# Refining a minibinder against a CpXC domain-containing protein from Acidobacteriota

Target sequence: MALDERDFFISRNDTRSDRLTCPRCKRVNEYQMRWVVRTRKDRIPPGADERDRALFAKLRDYMIRVDDSVTCKTCGKKFDIPSQHSLVFLQT

Starting binder: SKKKKKKSKGKKEEMIEEYADEIIDLAEEMLEEGKLKPEIKKIYRAYIKAGKSKSKKDLQAAMKLFKKYGPSKSSNNSILAMQNAQTILDLLNQ

The predicted pose of the binder on its target:
């Protein structure tokens, strides 16, 4: 194993607002969601071999939402956040 | 000779096959390299299943496992496989 994710990406924590509909009371509220944003480095790191160069060329920036559930601000029901947009690849 | 004898296959289907083949290769490489924690093996096995089936269900299941166990513990193989899985899902939704 030559290099791993930490060698190719810079990670940042980011907080973003999201509006979610409670499945119980149907109210829409805003919630603060924690994301990790991973940005590919500008230059390939030292120690990279040919395999690492091929991987590096293909990697895209992305972000992942850390939070999996919220508590409804209106009725107090804890519910899961839909996962279909919890991983986002960013355009370059 | 072995593949690509299909008639009138679109460029989209060819791209999906290429991305799926890469998912399988990346995942098999990791399973062969050495000892992996059980939760990480589950991710790579799910990727292989998804690459073989190319179904939305299996691709989404593999990505759920990645999000649960993978982001802070992943190799670059897993990141690229996840990237390919998302690309296939995007193509299937067109």
């Amino acid at each position: 194993m030559a290099l791993d994710e930490r060698d190719f990406f810079i990670s940042r924590n980011d907080t973003r607002s999201d509006r979610l509909t409670c499945p119980r009371c149907k109210r829409v509220n805003e919630y603060q969601m924690r994301w990790v944003v991973r940005t590919r480095k500008d230059r390939i790191p030292p120690g990279a071999d040919e395999r690492d160069r091929a991987l590096f060329a293909k990697l895209r920036d992305y972000m992942i939402r850390v939070d999996d559930s919220v508590t409804c601000k209106t009725c107090g029901k804890k519910f899961d956040i839909p996962s279909q947009h919890s991983l986002v690849f960013l355009q370059t | 000779s072995k593949k690509k004898k299909k008639k009138s296959k679109g460029k989209k289907e060819e791209m999906i096959e290429e991305y799926a083949d890469e998912i399988i290769d990346l995942a098999e490489e990791m399973l062969e390299e050495g000892k992996l924690k059980p939760e990480i093996k589950k991710i790579y096995r799910a990727y292989i299943k998804a690459g073989k089936s190319k179904s939305k269900k299996d691709l989404q299941a593999a990505m759920k496992l990645f999000k649960k166990y993978g982001p802070s513990k992943s190799s670059n193989n897993s990141i690229l496989a996840m990237q390919n899985a998302q690309t296939i899902l995007d193509l299937l939704n067109q």

All structures and effects on binding here are computed predictions, plausible estimates rather than measurements.

## Step 1: E33L, K67Y and Q86L

These binder substitutions send computed binding sharply down. In the starting design, our baseline, binder K67 hydrogen-bonds to target S86 and the S83 backbone, Q86 rests on target F89, and E33 grazes target M1. Tyrosine may disrupt the lysine's bonds, but the variant cannot be placed reliably, so the cause is uncertain.

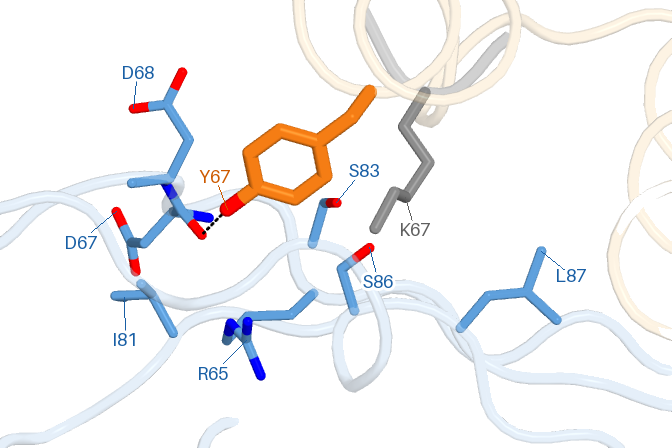
K67Y near target S83, S86 and L87, with the old side chain gray, the new one orange and target residues blue. Each close-up shows one of several predicted models, with close polar atoms joined by dashes; the text goes by what most predictions agree on, which may be fewer bonds.

## Step 2: F66L and M82F

Computed binding drops steeply, and the complex becomes uncertain. Baseline F66 only brushes target I64, whereas M82 lies against target L87 and F89. A rigid ring may fit there less easily than flexible methionine, although F66L could also contribute.

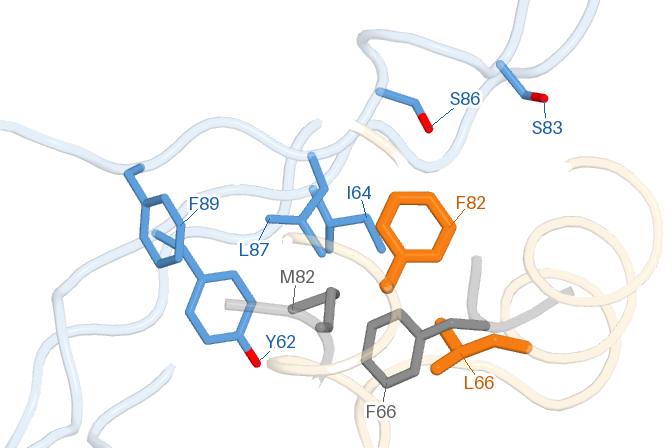
M82F and F66L near target Y62, I64, L87 and F89.

## Step 3: E22R, N77H and L80M

This combination takes computed binding far down, leaving no dependable pose. In the baseline, binder E22 forms a salt bridge with target K58, L80 leans on that lysine, and N77 skims target R51 and L55. Arginine at 22 could turn attraction into repulsion, but its effect is not isolated.

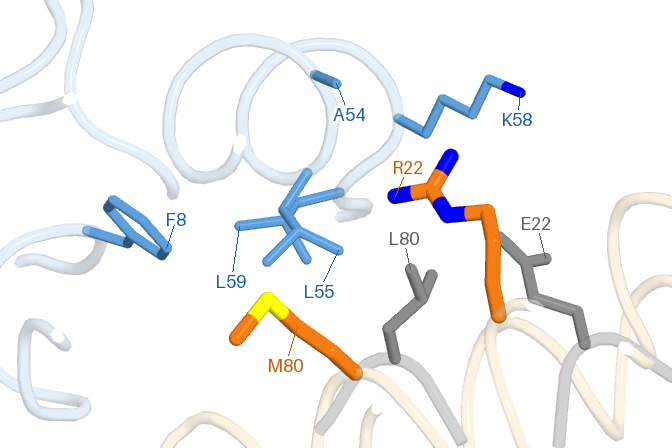
L80M and E22R near target L55, K58 and L59.

## Step 4: E29D and Q83E

Computed binding goes down heavily, with no clear placement of the binder. Baseline E29 pairs with target R51, and aspartate shortens its reach. Q83 packs against target R60 and F89 and hydrogen-bonds to the K58 and R60 backbone. Glutamate lacks the amide hydrogens that could donate those bonds, a plausible cost.

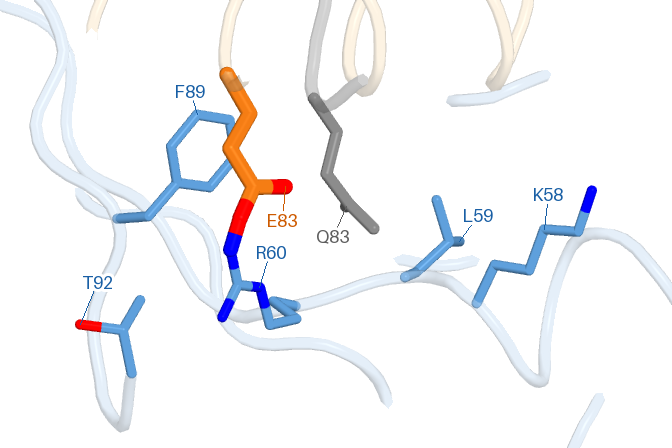
Q83E near target K58, R60 and F89.

## Step 5: E22K and E29Q

The result is a large fall in computed binding. The substitutions remove the acidic partners of target K58 and R51, and one introduces a positive charge. Poorer charge matching is a possible explanation, but the predicted arrangement is too uncertain to confirm it.

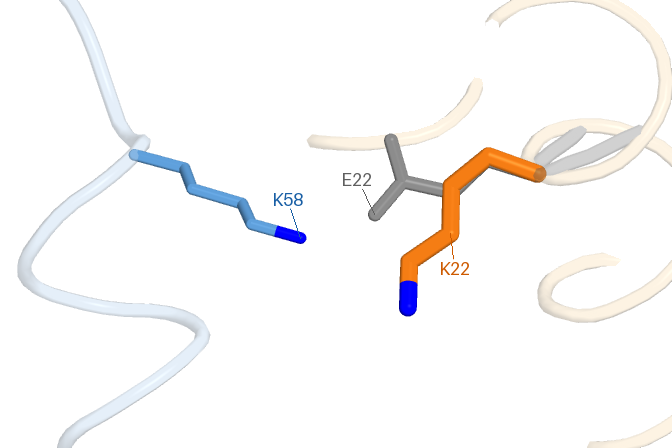
E22K beside target K58, with the variant laid onto the earlier design's pose.

## Step 6: E33A and N76Y

Computed binding falls far below the baseline, and the binder's position is unresolved. Binder E33 has little contact to lose, while N76 sits against target D4 and F8 and hydrogen-bonds to the L3 and D4 backbone. Tyrosine may be too bulky for this space.

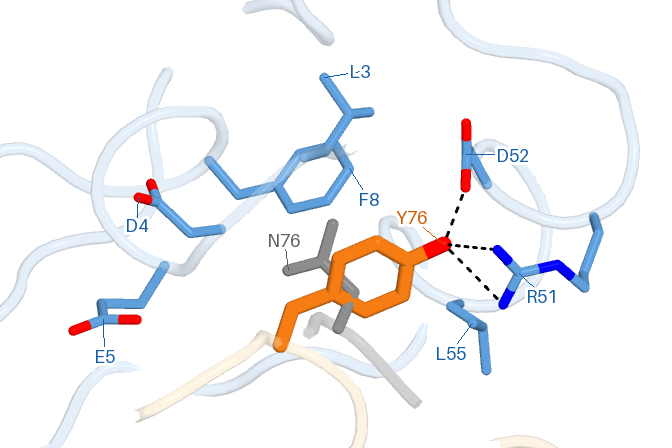
N76Y near target L3, D4, F8 and L55.

## Step 7: K67F and L80F

With these two rings, computed binding goes sharply down and no trustworthy pose emerges. Phenylalanine cannot make binder K67's hydrogen bonds to target S83 and S86, and at 80 it may crowd target K58. Both aromatic replacements of K67 accompany large losses, though neither is tested alone.

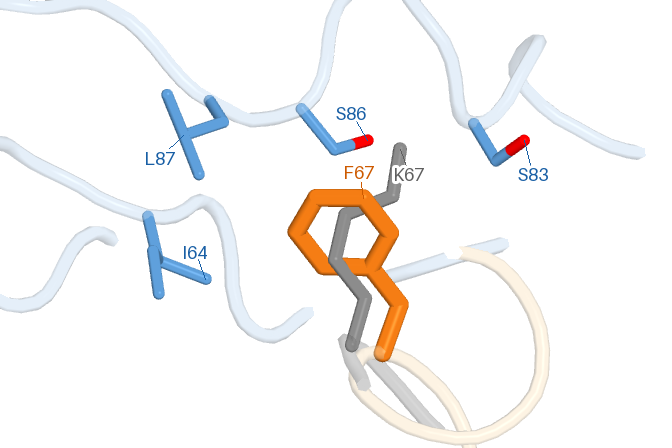
K67F near target I64, S83, S86 and L87.

## Step 8: Q60L, P71I and N76L

Computed binding goes up, and this variant becomes the baseline. Binder L76 gives up asparagine's hydrogen bonds and nestles against target F8, D52, L55 and L59. This largely hydrophobic patch plausibly suits leucine, which is nonpolar and smaller than tyrosine.

Binder I71 keeps proline's contact with target I64 and its backbone hydrogen bond to R38. Position 60 has no steady partner before or after. Elsewhere, binder L26 meets target L55, K67 bonds to the R65 backbone, and S74 makes a backbone-to-backbone bond with E5. N76L shows the clearest local change, but the gain belongs to the group.

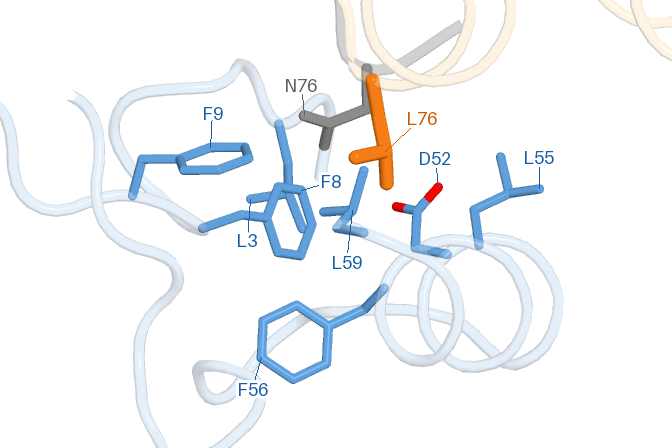
N76L among target F8, D52, L55 and L59.

## Step 9: E29V and T87I

Computed binding rises, so both substitutions carry forward into a new baseline. Binder T87 scarcely reaches target R60, whereas I87 packs against R60 and F89. Its larger nonpolar surface probably suits the aromatic ring and the arginine's hydrocarbon stem. V29 loses the salt bridge to target R51, which evidently is not essential here.

Neighbors adjust too: binder F66 shifts from target L87 to I64, Q86 gains L87, M82 leaves F89, and Q83 loses its bond to the K58 backbone.

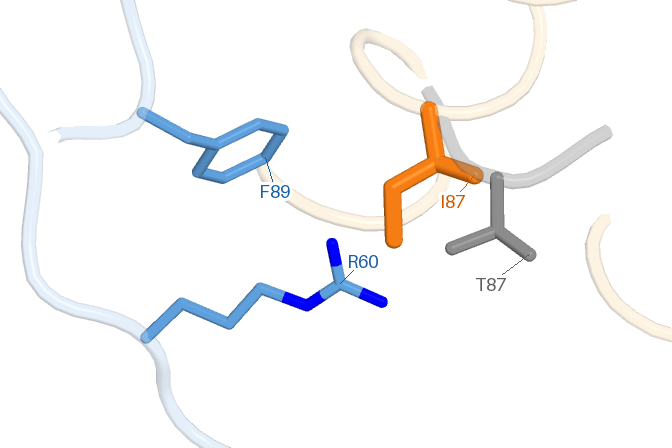
T87I beside target R60 and F89.

## Step 10: E22P, L76V and I87V

Computed binding goes down by a wide margin. Binder P22 loses the salt bridge to target K58, and proline may also distort the first helix. V76 retains target F8, L55 and L59 but no longer reaches D52, while V87 loses F89 and only grazes R60. Shorter side chains probably fill these sites less well, although the proline could explain much of the loss.

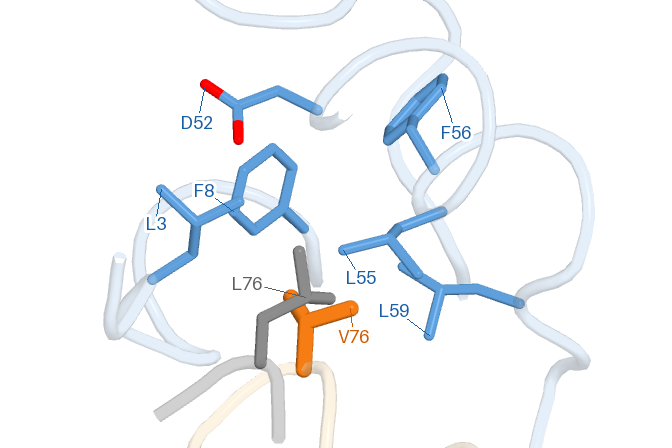
L76V among target F8, D52, L55 and L59.

## Step 11: L80S, M82V and I87A

These smaller residues bring computed binding steeply down. Binder L80 covers target L55, K58 and L59, but serine merely brushes the two leucines. V82 keeps target L87 and trades Y62 for F89, while A87 loses its hold on R60 and F89. Reduced hydrophobic packing along the fourth helix is the likely cause.

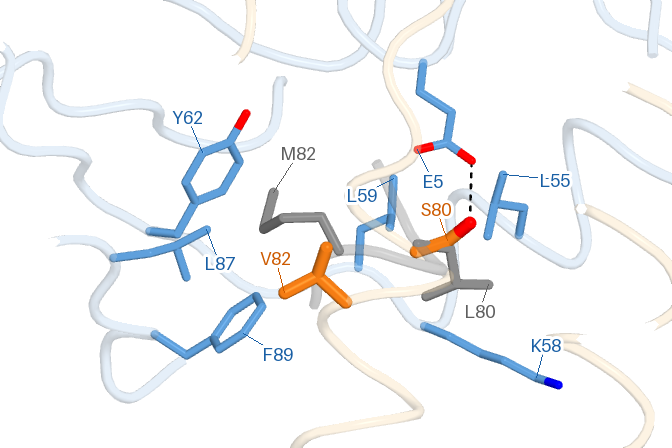
L80S and M82V near target L55, K58, L59, Y62, L87 and F89.

## Step 12: I71S and Q86R

Computed binding holds about level, and the baseline stays. Binder S71 loses the packing on target I64 and V66 and the backbone bond to R38. R86 keeps glutamine's contact with target F89 and forms hydrogen bonds to the Q84 and L87 backbone. Either a gain offsets a loss or neither change matters much.

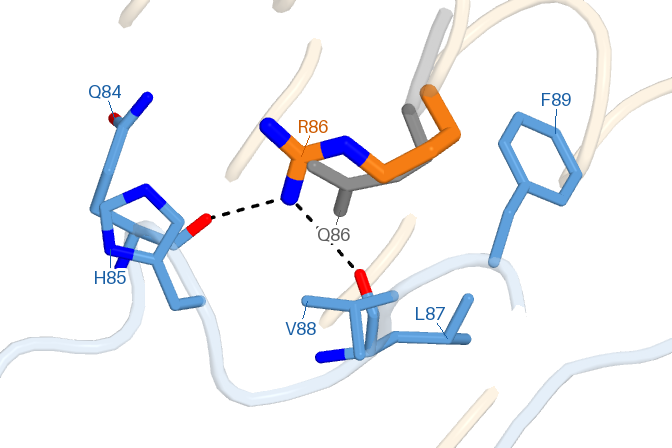
Q86R near target Q84, L87 and F89.

## Step 13: S72D and M82R

There is little change in computed binding, so neither substitution is kept. Binder position 72 remains peripheral. Like methionine, R82 packs against target L87, and it adds a salt bridge to E5 and a hydrogen bond to Y62. However, it approaches the positive target R38, and binder M63, F66 and K67 lose packing. These effects may cancel.

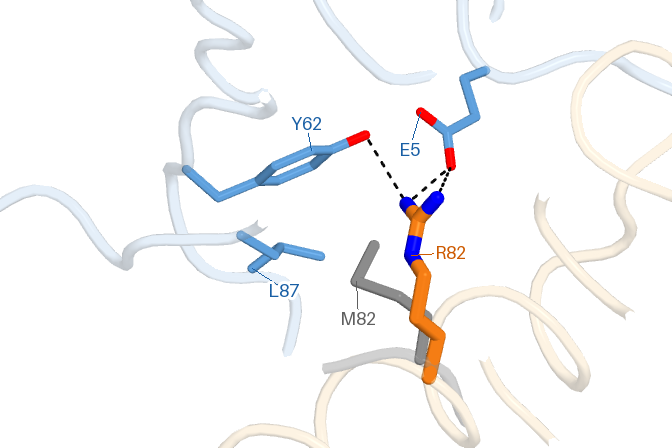
M82R near target E5, Y62 and L87.

## Step 14: V29E and L89I

Computed binding falls a long way. Binder E29 restores the salt bridge to target R51, while position 89 has no steady contact as either residue. Binder L26, L60 and F66 lose their packing on target L55, Q84 and I64, respectively. The bridge might favor a poorer overall fit, or isoleucine might disturb the helix; the local contacts do not explain the drop.

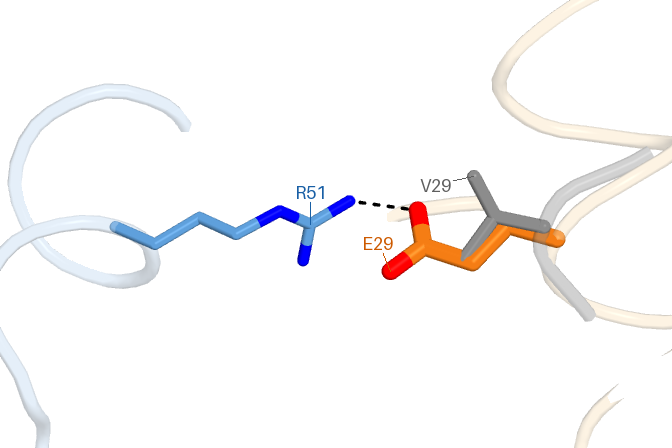
V29E beside target R51.

## Step 15: E22Q and K73R

Computed binding is essentially unchanged, and the baseline stands. Binder Q22 loses the salt bridge and barely reaches target K58. R73 loses lysine's contact with target R6 but keeps the backbone bond to E5. The K58 bridge thus appears dispensable in this baseline, which cautions against blaming earlier drops on its loss alone.

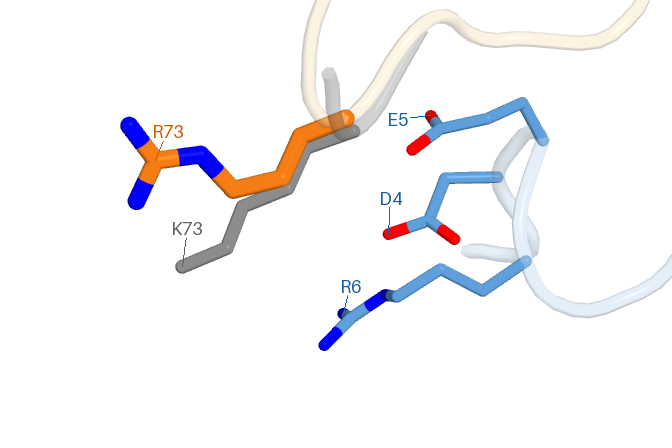
K73R near target D4, E5 and R6.

## Step 16: E22W, I87W and N93H

Computed binding goes down substantially. Binder W22 exchanges the salt bridge for packing on target L55 and K58. W87 touches target R60 but loses F89, and H93 loses asparagine's faint contact with Q84. Tryptophan may be the wrong shape at 87, though the three effects cannot be separated.

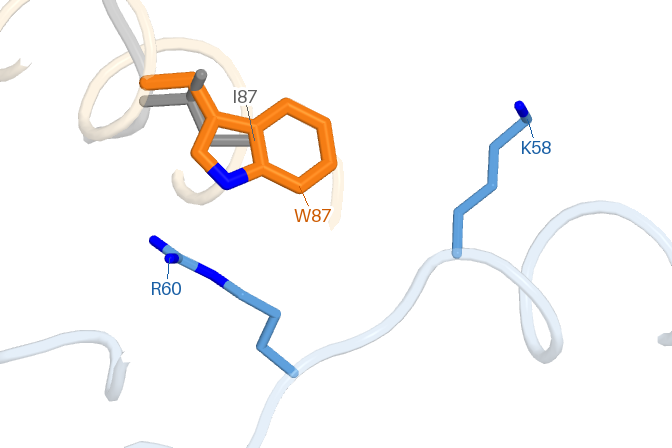
I87W near target K58 and R60, with the old binder laid onto the new pose.

## What this target wants from a binder

The best design comes from step 9 and carries E29V, Q60L, P71I, N76L and T87I. Its computed binding is far above that of the start, and its interface is predicted with confidence.

Final binder: SKKKKKKSKGKKEEMIEEYADEIIDLAEVMLEEGKLKPEIKKIYRAYIKAGKSKSKKDLLAAMKLFKKYGISKSSLNSILAMQNAQIILDLLNQ

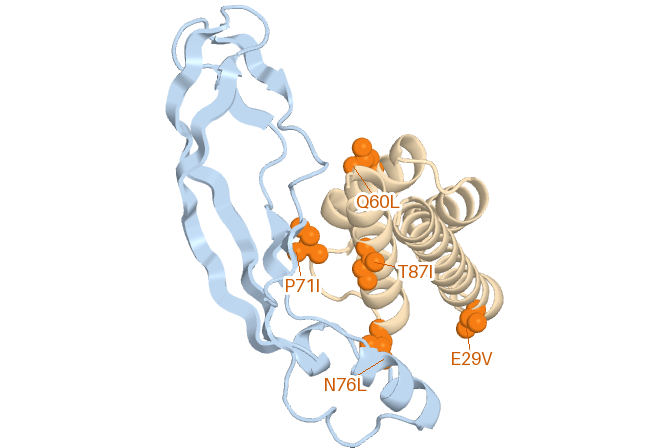
The final complex, with the target pale blue, the binder pale orange and side chains that differ from the start as orange spheres.

The predictions favor medium-sized aliphatic side chains along the binder's fourth helix. L76, I79 and L80 cover the target patch formed by F8, F9, L55 and L59, while I87 meets target R60 and F89. Binder M82 lies on target Y62 and L87, where arginine, also long and flexible, appears tolerated.

Polar side chains look most useful where they reach the target's backbone. The predictions favor keeping binder Q83, which bonds to that of R60, and K67, which bonds to that of R65 and pairs with target D68. The binder's loop adds backbone bonds from I71 to target R38, and from K73 and S74 to E5. Salt bridges to target K58 and R51 seem less important, and valine at binder 29 accompanies the better result.

The predictions argue against shrinking binder positions 76, 80 or 87, placing aromatic rings at 67, 76, 80, 82 or 87, making 83 acidic, or putting proline or a positive charge at 22. Every step combines substitutions, so each single-position preference remains an inference.